Interviewer: The target is the CARD domain of human caspase recruitment domain-containing protein 14: DEETLWEMMESHRHRIVRCICPSRLTPYLRQAKVLCQLDEEEVLHSPRLTNSAMRAGHLLDLLKTRGKNGAIAFLESLKFHNPDVYTLVTGLQ

The starting nanobody, numbered sequentially along its chain, is: QLQLVESGGGLVQAGGSMRLSCAASRNIDDYFVGWHRQAPGKQRELVAKIFYKFTSYADSVKGRFTISRDNTKNTVYLQMNSLKVEDTAVYYCAAARLLGTPPYWGQGTQVTVSS

In silico complex, binder last:
Amino acid sequence: DEETLWEMMESHRHRIVRCICPSRLTPYLRQAKVLCQLDEEEVLHSPRLTNSAMRAGHLLDLLKTRGKNGAIAFLESLKFHNPDVYTLVTGLQ
Amino acid sequence: QLQLVESGGGLVQAGGSMRLSCAASRNIDDYFVGWHRQAPGKQRELVAKIFYKFTSYADSVKGRFTISRDNTKNTVYLQMNSLKVEDTAVYYCAAARLLGTPPYWGQGTQVTVSS
Repeated sequence: DEETLWEMMESHRHRIVRCICPSRLTPYLRQAKVLCQLDEEEVLHSPRLTNSAMRAGHLLDLLKTRGKNGAIAFLESLKFHNPDVYTLVTGLQ
Repeated sequence: QLQLVESGGGLVQAGGSMRLSCAASRNIDDYFVGWHRQAPGKQRELVAKIFYKFTSYADSVKGRFTISRDNTKNTVYLQMNSLKVEDTAVYYCAAARLLGTPPYWGQGTQVTVSS
């Protein structure tokens, strides 16, 4: 269930936040309907989020509120944009 | 406890096709499910793995084998095409909720590819 997926994701949080670029991922996450436009603007442009790691962390926290669909869409975006992180998190490939 | 039952094995000529099934006793939607095989005198090796829609394959079977699932039947399949004598083995289904935890194993099904 969604707890298992997010536990798996959270166990690799340090690596994820250091390696992803949120602006590359949010277009896909918008298309997958796990983020709306306001979500994307908050992640990318909030003055409270002052570096890439903070933006990445916030993106994860936001996607966690979108449950299983958030986790699946995020993994899909990693497979395309950050394949080494995808492999680290899922053990696939 | 989770029980896994493999079926679909048997004898097939080289170049032929076969589909294996792994039926689970309960919902396995959030499990990592894999097919492993063990030929006589060899160590068991991972052949294919599936997690939700995400799949991976051993290099020796890429392009020939396809793993898939039907969540309404709690069943995972291994479609094996272009079979070679080297594919002869006992095929085992394994399922685990978390990467790295000990999986539940099925009993195995024999696949024999004749030339």

All structures and binding effects here are computed, not measured.

What is your verdict on the binder replacements Tyr52→Leu and Arg97→Asn?

Designer: Tyr52 in CDR2 rests against target Leu5, Lys68 and Ile72, while Arg97 in CDR3 hydrogen-bonds to target Thr4. The verdict is unfavourable: predicted binding falls sharply. No reliable bound arrangement emerges. Leucine may be too small to replace the ring, but either replacement could be responsible.

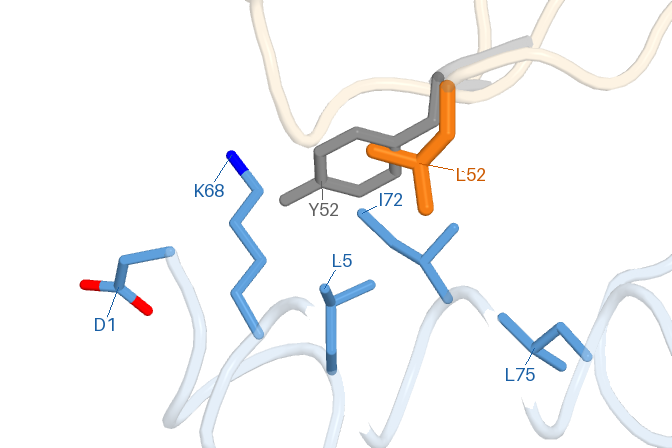
Tyr52→Leu, with the old side chain gray, the new one orange, and target Asp1, Leu5, Lys68, Ile72 and Leu75 blue. The close-ups each come from a single predicted structure, whose polar contacts are dashed; some don't hold up in repeat predictions, and the text doesn't count them.

Interviewer: Would Ser56→Gln be an upgrade?

Designer: Ser56 in CDR2 touches the target's loop residues Leu92 and Gln93. Yes, a slight predicted upgrade, and this mutant becomes the template for further replacements. Gln56 keeps only the Leu92 contact, and binder Phe32 now reaches that leucine too, perhaps covering its hydrophobic side chain better.

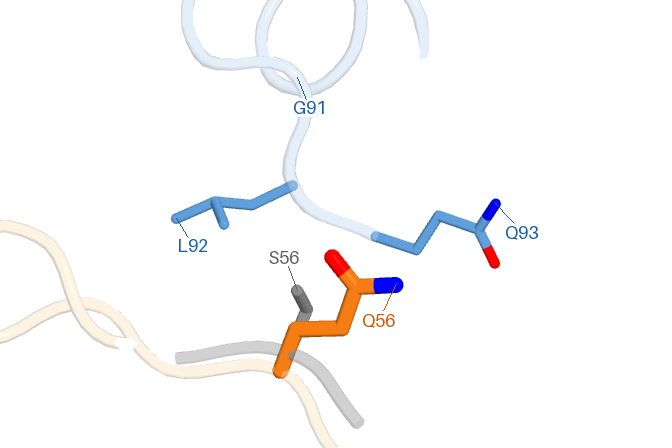
Ser56→Gln beside target Gly91, Leu92 and Gln93.

Interviewer: Lys49→Trp, Phe54→Leu and Gln56→His: good idea or bad?

Designer: In CDR2, Lys49 and Gln56 meet target Leu92, and Phe54 lies against target Leu75, Glu76 and Tyr86. Bad idea; modelled binding drops steeply, with no convincing placement. Losing the phenyl ring or crowding Leu92 with tryptophan could each spoil the fit.

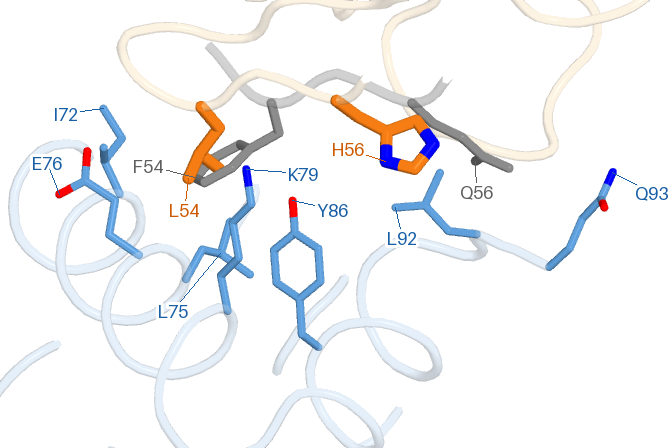
Phe54→Leu and Gln56→His near target Leu75, Glu76, Tyr86 and Leu92.

Interviewer: Suppose Lys53→Arg were introduced. What would happen?

Designer: Lys53 in CDR2 leans on target Glu76 and forms a salt bridge with it. Little change is expected, so the template keeps lysine. Arginine preserves the charge and the bridge, which probably explains the tie. Elsewhere, gains such as a bridge from binder Asp30 to target Lys68 accompany the loss of binder Gln56's contact with target Leu92.

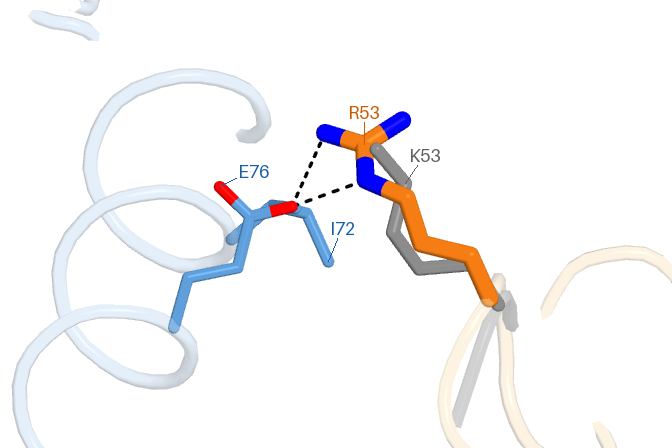
Lys53→Arg with target Ile72 and Glu76.

Interviewer: Does combining Lys53→Gly, Gln56→Ser and Pro103→His strengthen, weaken or preserve binding?

Designer: Lys53 pairs with target Glu76, Gln56 touches target Leu92, and Pro103 in CDR3 has no consistent partner. It weakens binding greatly, by this estimate, leaving the binder's position uncertain. Glycine cannot form the salt bridge, and replacing proline may loosen CDR3.

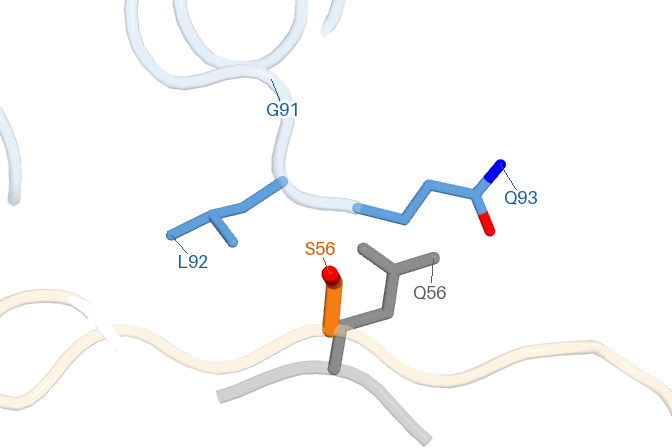
Gln56→Ser near target Gly91, Leu92 and Gln93.

Interviewer: How do you judge Lys53→Gly and Gln56→Ser with Arg97→Ala?

Designer: The first two again involve target Glu76 and Leu92, and Arg97 hydrogen-bonds to target Thr4. Unfavourable; predicted binding goes down. Gly53 makes no lasting contact, Ser56 retains Leu92, and Ala97 only grazes Thr4. Binder Phe54 and Leu99 gain packing, apparently too little to offset the missing polar links.

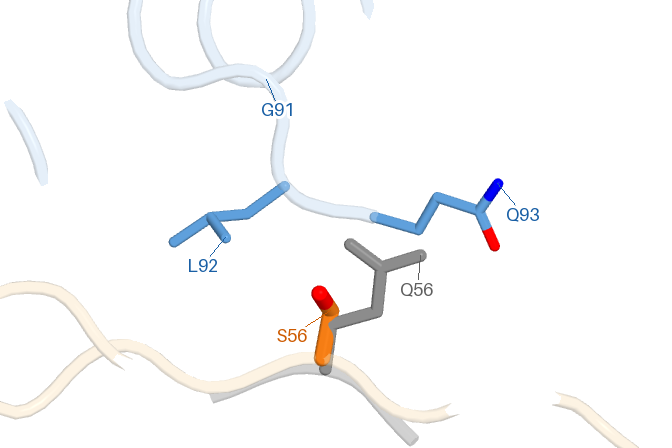
Gln56→Ser alongside target Gly91, Leu92 and Gln93.

Interviewer: Would swapping in Lys49→Phe, Phe51→Met and Tyr52→Leu be an upgrade?

Designer: Lys49 contacts target Leu92, Phe51 covers target Leu5 and Met8, and Tyr52 spans target Leu5, Lys68 and Ile72. No, a large predicted downgrade, without a dependable pose. Both mutants carrying Leu52 fare badly, which suggests the tyrosine matters, though neither isolates it.

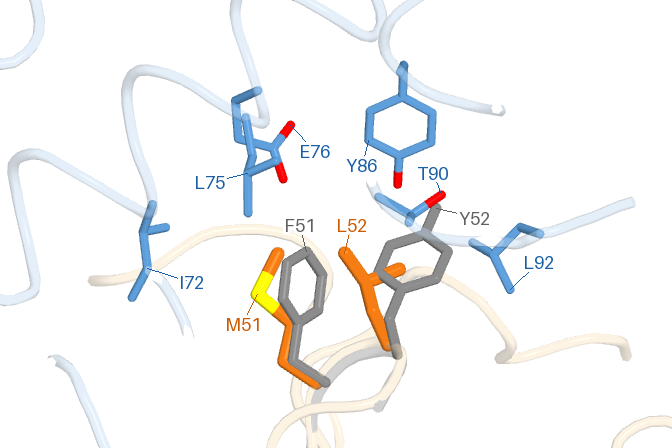
Tyr52→Leu and Phe51→Met, with the old binder laid onto the new pose, near target Ile72, Leu75, Tyr86 and Leu92.

Interviewer: Phe32→Leu with Leu98→Val: good idea or bad?

Designer: Phe32 in CDR1 sits against target Thr90 and Leu92, and Leu98 in CDR3 against target Met8. Bad idea; computed binding drops. Val98 still reaches Met8, but Leu32 merely brushes its partners, and binder Gln56 loses target Leu92. The smaller side chains probably fill this surface less well.

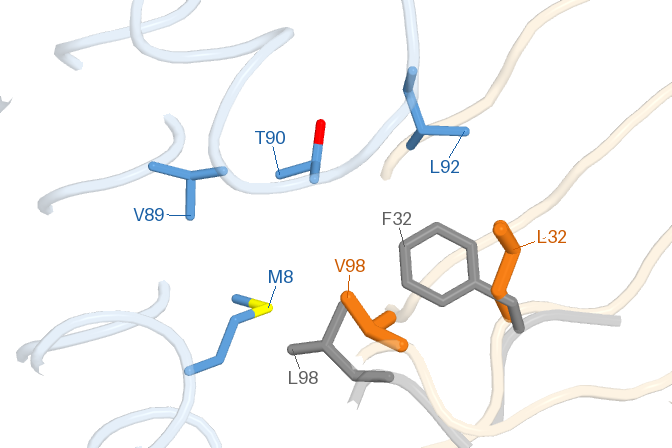
Phe32→Leu and Leu98→Val with target Met8, Val89, Thr90 and Leu92.

Interviewer: What would happen with Asp29→Glu, Phe51→Leu and Lys53→Arg?

Designer: Asp29 in CDR1 has no regular partner, Phe51 rests on target Leu5 and Met8, and Lys53 bridges to target Glu76. Binding is predicted to improve slightly, making this the template. Glu29 and binder Asp30 both form salt bridges with target Lys68, and Arg53 keeps its own. Leu51 only skims target Met8 and Leu92, while binder Leu98 picks up target Leu5 and binder Phe54 adds target Ile72. Glutamate's longer reach may help, but its contribution is not isolated.

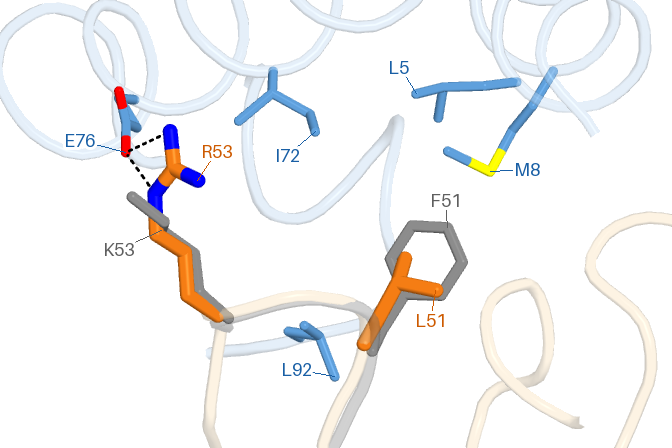
Phe51→Leu and Lys53→Arg among target Leu5, Met8, Ile72, Glu76 and Leu92.

Interviewer: What is your best estimate for Thr55→Ile with Gln56→Asp?

Designer: Thr55 in CDR2 lightly touches target Lys79 and Gln93, and Gln56 lies on target Leu92. The pair weakens binding greatly, by this estimate. Asp56 gains a salt bridge to target Lys79 and a hydrogen bond to target Tyr86, and Ile55's backbone bonds to that lysine. However, the binder shifts, separating its Glu29 from target Lys68 and its Leu98 from target Thr4 and Leu5. The new polar contacts seem to cost a better overall fit.

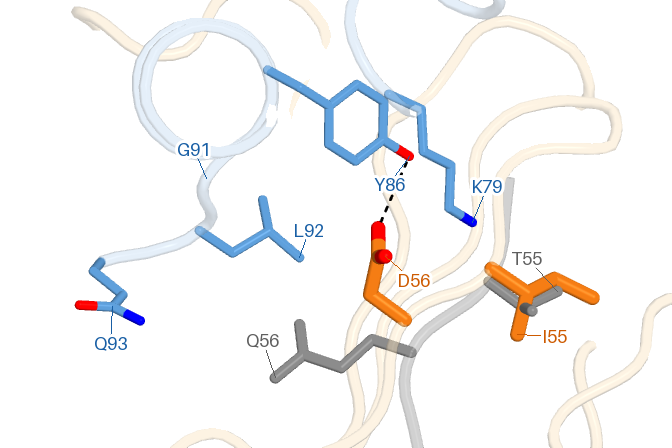
Thr55→Ile and Gln56→Asp near target Lys79, Tyr86, Leu92 and Gln93.

Interviewer: What verdict would you give Gln56→Trp alone?

Designer: Gln56's partner is target Leu92. Strongly unfavourable; predicted binding goes far down. Trp56 touches target Leu92 and Gln93, and the neighbouring binder backbone hydrogen-bonds to the latter. Yet binder Phe32 loses target Thr90, and binder Leu98 loses target Leu5 and Met8. Accommodating the bulky ring may draw the binder off those helices.

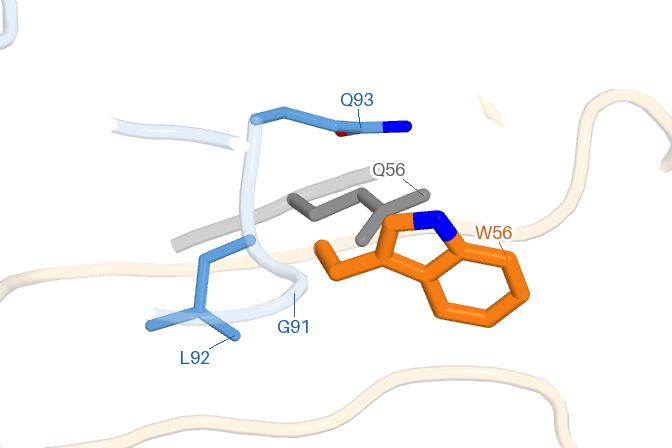
Gln56→Trp beside target Gly91, Leu92 and Gln93.

Interviewer: Suppose someone swapped in Gln56→His and Thr101→Glu. An upgrade?

Designer: Gln56 contacts target Leu92, whereas Thr101 in CDR3 has no stable contact. No, a severe predicted downgrade. The pose is too uncertain for contacts to explain why.

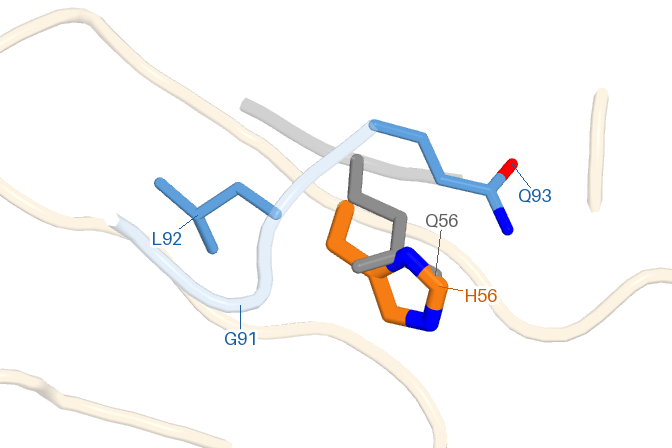
Gln56→His with target Gly91, Leu92 and Gln93.

Interviewer: Gln56→Ser plus Gly100→Ser: good idea or bad?

Designer: Gln56 rests on target Leu92, and Gly100 in CDR3 has no steady partner. Bad idea; expected binding drops. Ser56 touches target Leu92 and Gln93, and Ser100 stays unengaged. Binder Arg97 gains polar links to target Asp1 and Thr4, but binder Leu98 leaves target Leu5 and Met8, and binder Phe32 leaves target Leu92. Glycine's flexibility may help seat CDR3.

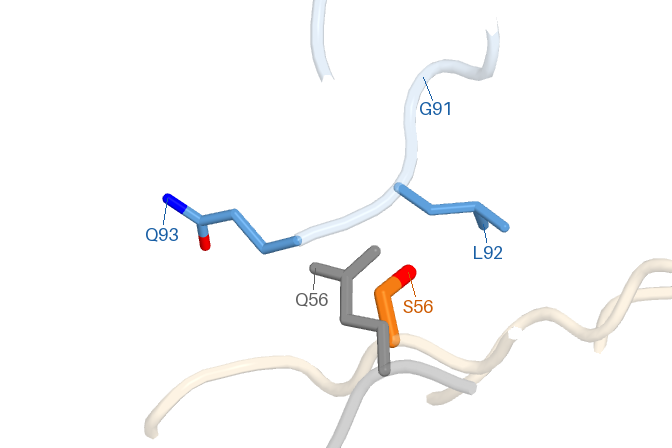
Gln56→Ser next to target Gly91, Leu92 and Gln93.

Interviewer: What would Gln56→Ser do alongside Pro102→Glu?

Designer: Gln56 again starts on target Leu92, and Pro102 in CDR3 lacks a lasting contact. Modelled binding improves slightly, and this mutant becomes the template. Ser56 keeps Leu92 and Glu102 finds no consistent partner, so the contacts do not explain the gain.

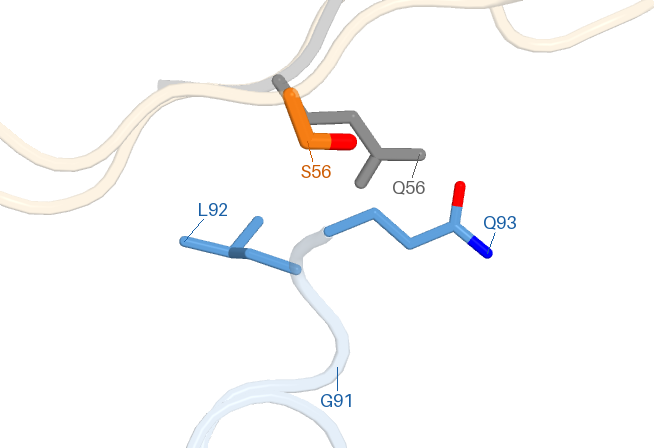
Gln56→Ser shown with target Gly91, Leu92 and Gln93.

Interviewer: Would Tyr52→Gln, Arg53→Tyr and Phe54→Leu strengthen, weaken or preserve binding?

Designer: Tyr52 covers target Leu5, Lys68 and Ile72, Arg53 pairs with target Glu76, and Phe54 nestles among target Ile72, Leu75, Glu76 and Tyr86. They weaken it greatly, by this estimate, and no trustworthy pose remains. Removing both rings from their sites along with the charge probably dismantles CDR2's hold.

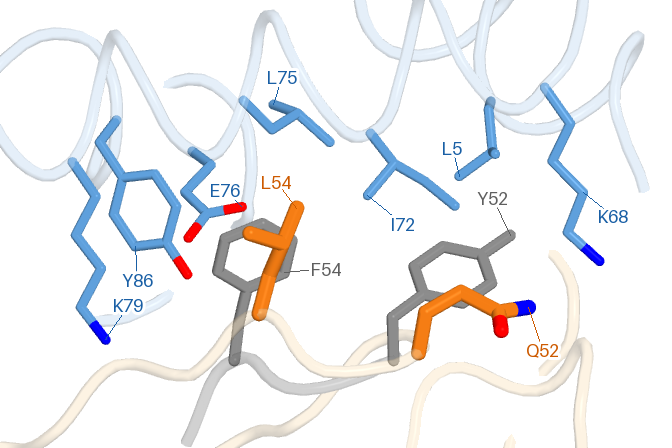
Tyr52→Gln and Phe54→Leu among target Leu5, Lys68, Ile72, Leu75, Glu76 and Tyr86.

Interviewer: Which design comes out best overall?

Designer: The template carrying Asp29→Glu, Phe51→Leu, Lys53→Arg and Pro102→Glu, with position 56 back to serine. It is predicted to bind far better than the start, with moderate confidence in its interface.

Its sequence is: QLQLVESGGGLVQAGGSMRLSCAASRNIEDYFVGWHRQAPGKQRELVAKILYRFTSYADSVKGRFTISRDNTKNTVYLQMNSLKVEDTAVYYCAAARLLGTEPYWGQGTQVTVSS

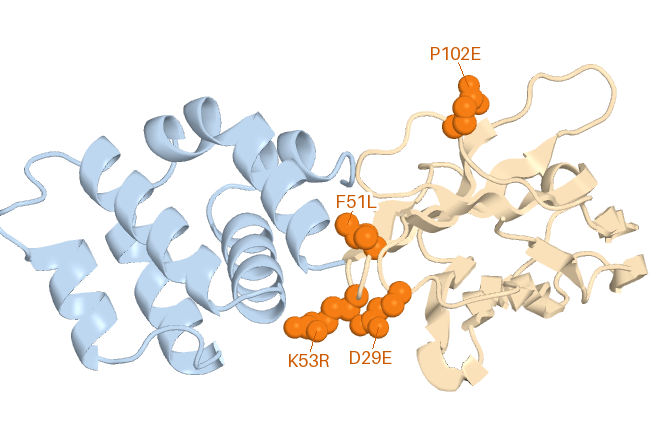
The final complex, with the target pale blue, the binder pale orange, and side chains differing from the start as orange spheres.

Interviewer: What does this target want from a binder?

Designer: The predictions favour hydrophobic packing flanked by complementary charges. Aromatic binder residues Tyr52 and Phe54 cover the helical surface around target Ile72, and binder Phe32 spans target Met8, Thr90 and Leu92. Binder Leu98 and Leu99 supply aliphatic packing around target Thr4 and Met8. Acidic side chains at binder positions 29 and 30 suit target Lys68, while lysine or arginine at 53 suits target Glu76. Beside target Leu92, the favoured binders keep Lys49 and carry serine or glutamine at 56.

The predictions argue against tryptophan at 56. Less directly, since those replacements come in groups, they also discourage shrinking the rings at 32, 52 and 54 or removing the charge at 53. Above all, they disfavour gaining polar contacts at the expense of Leu98's packing.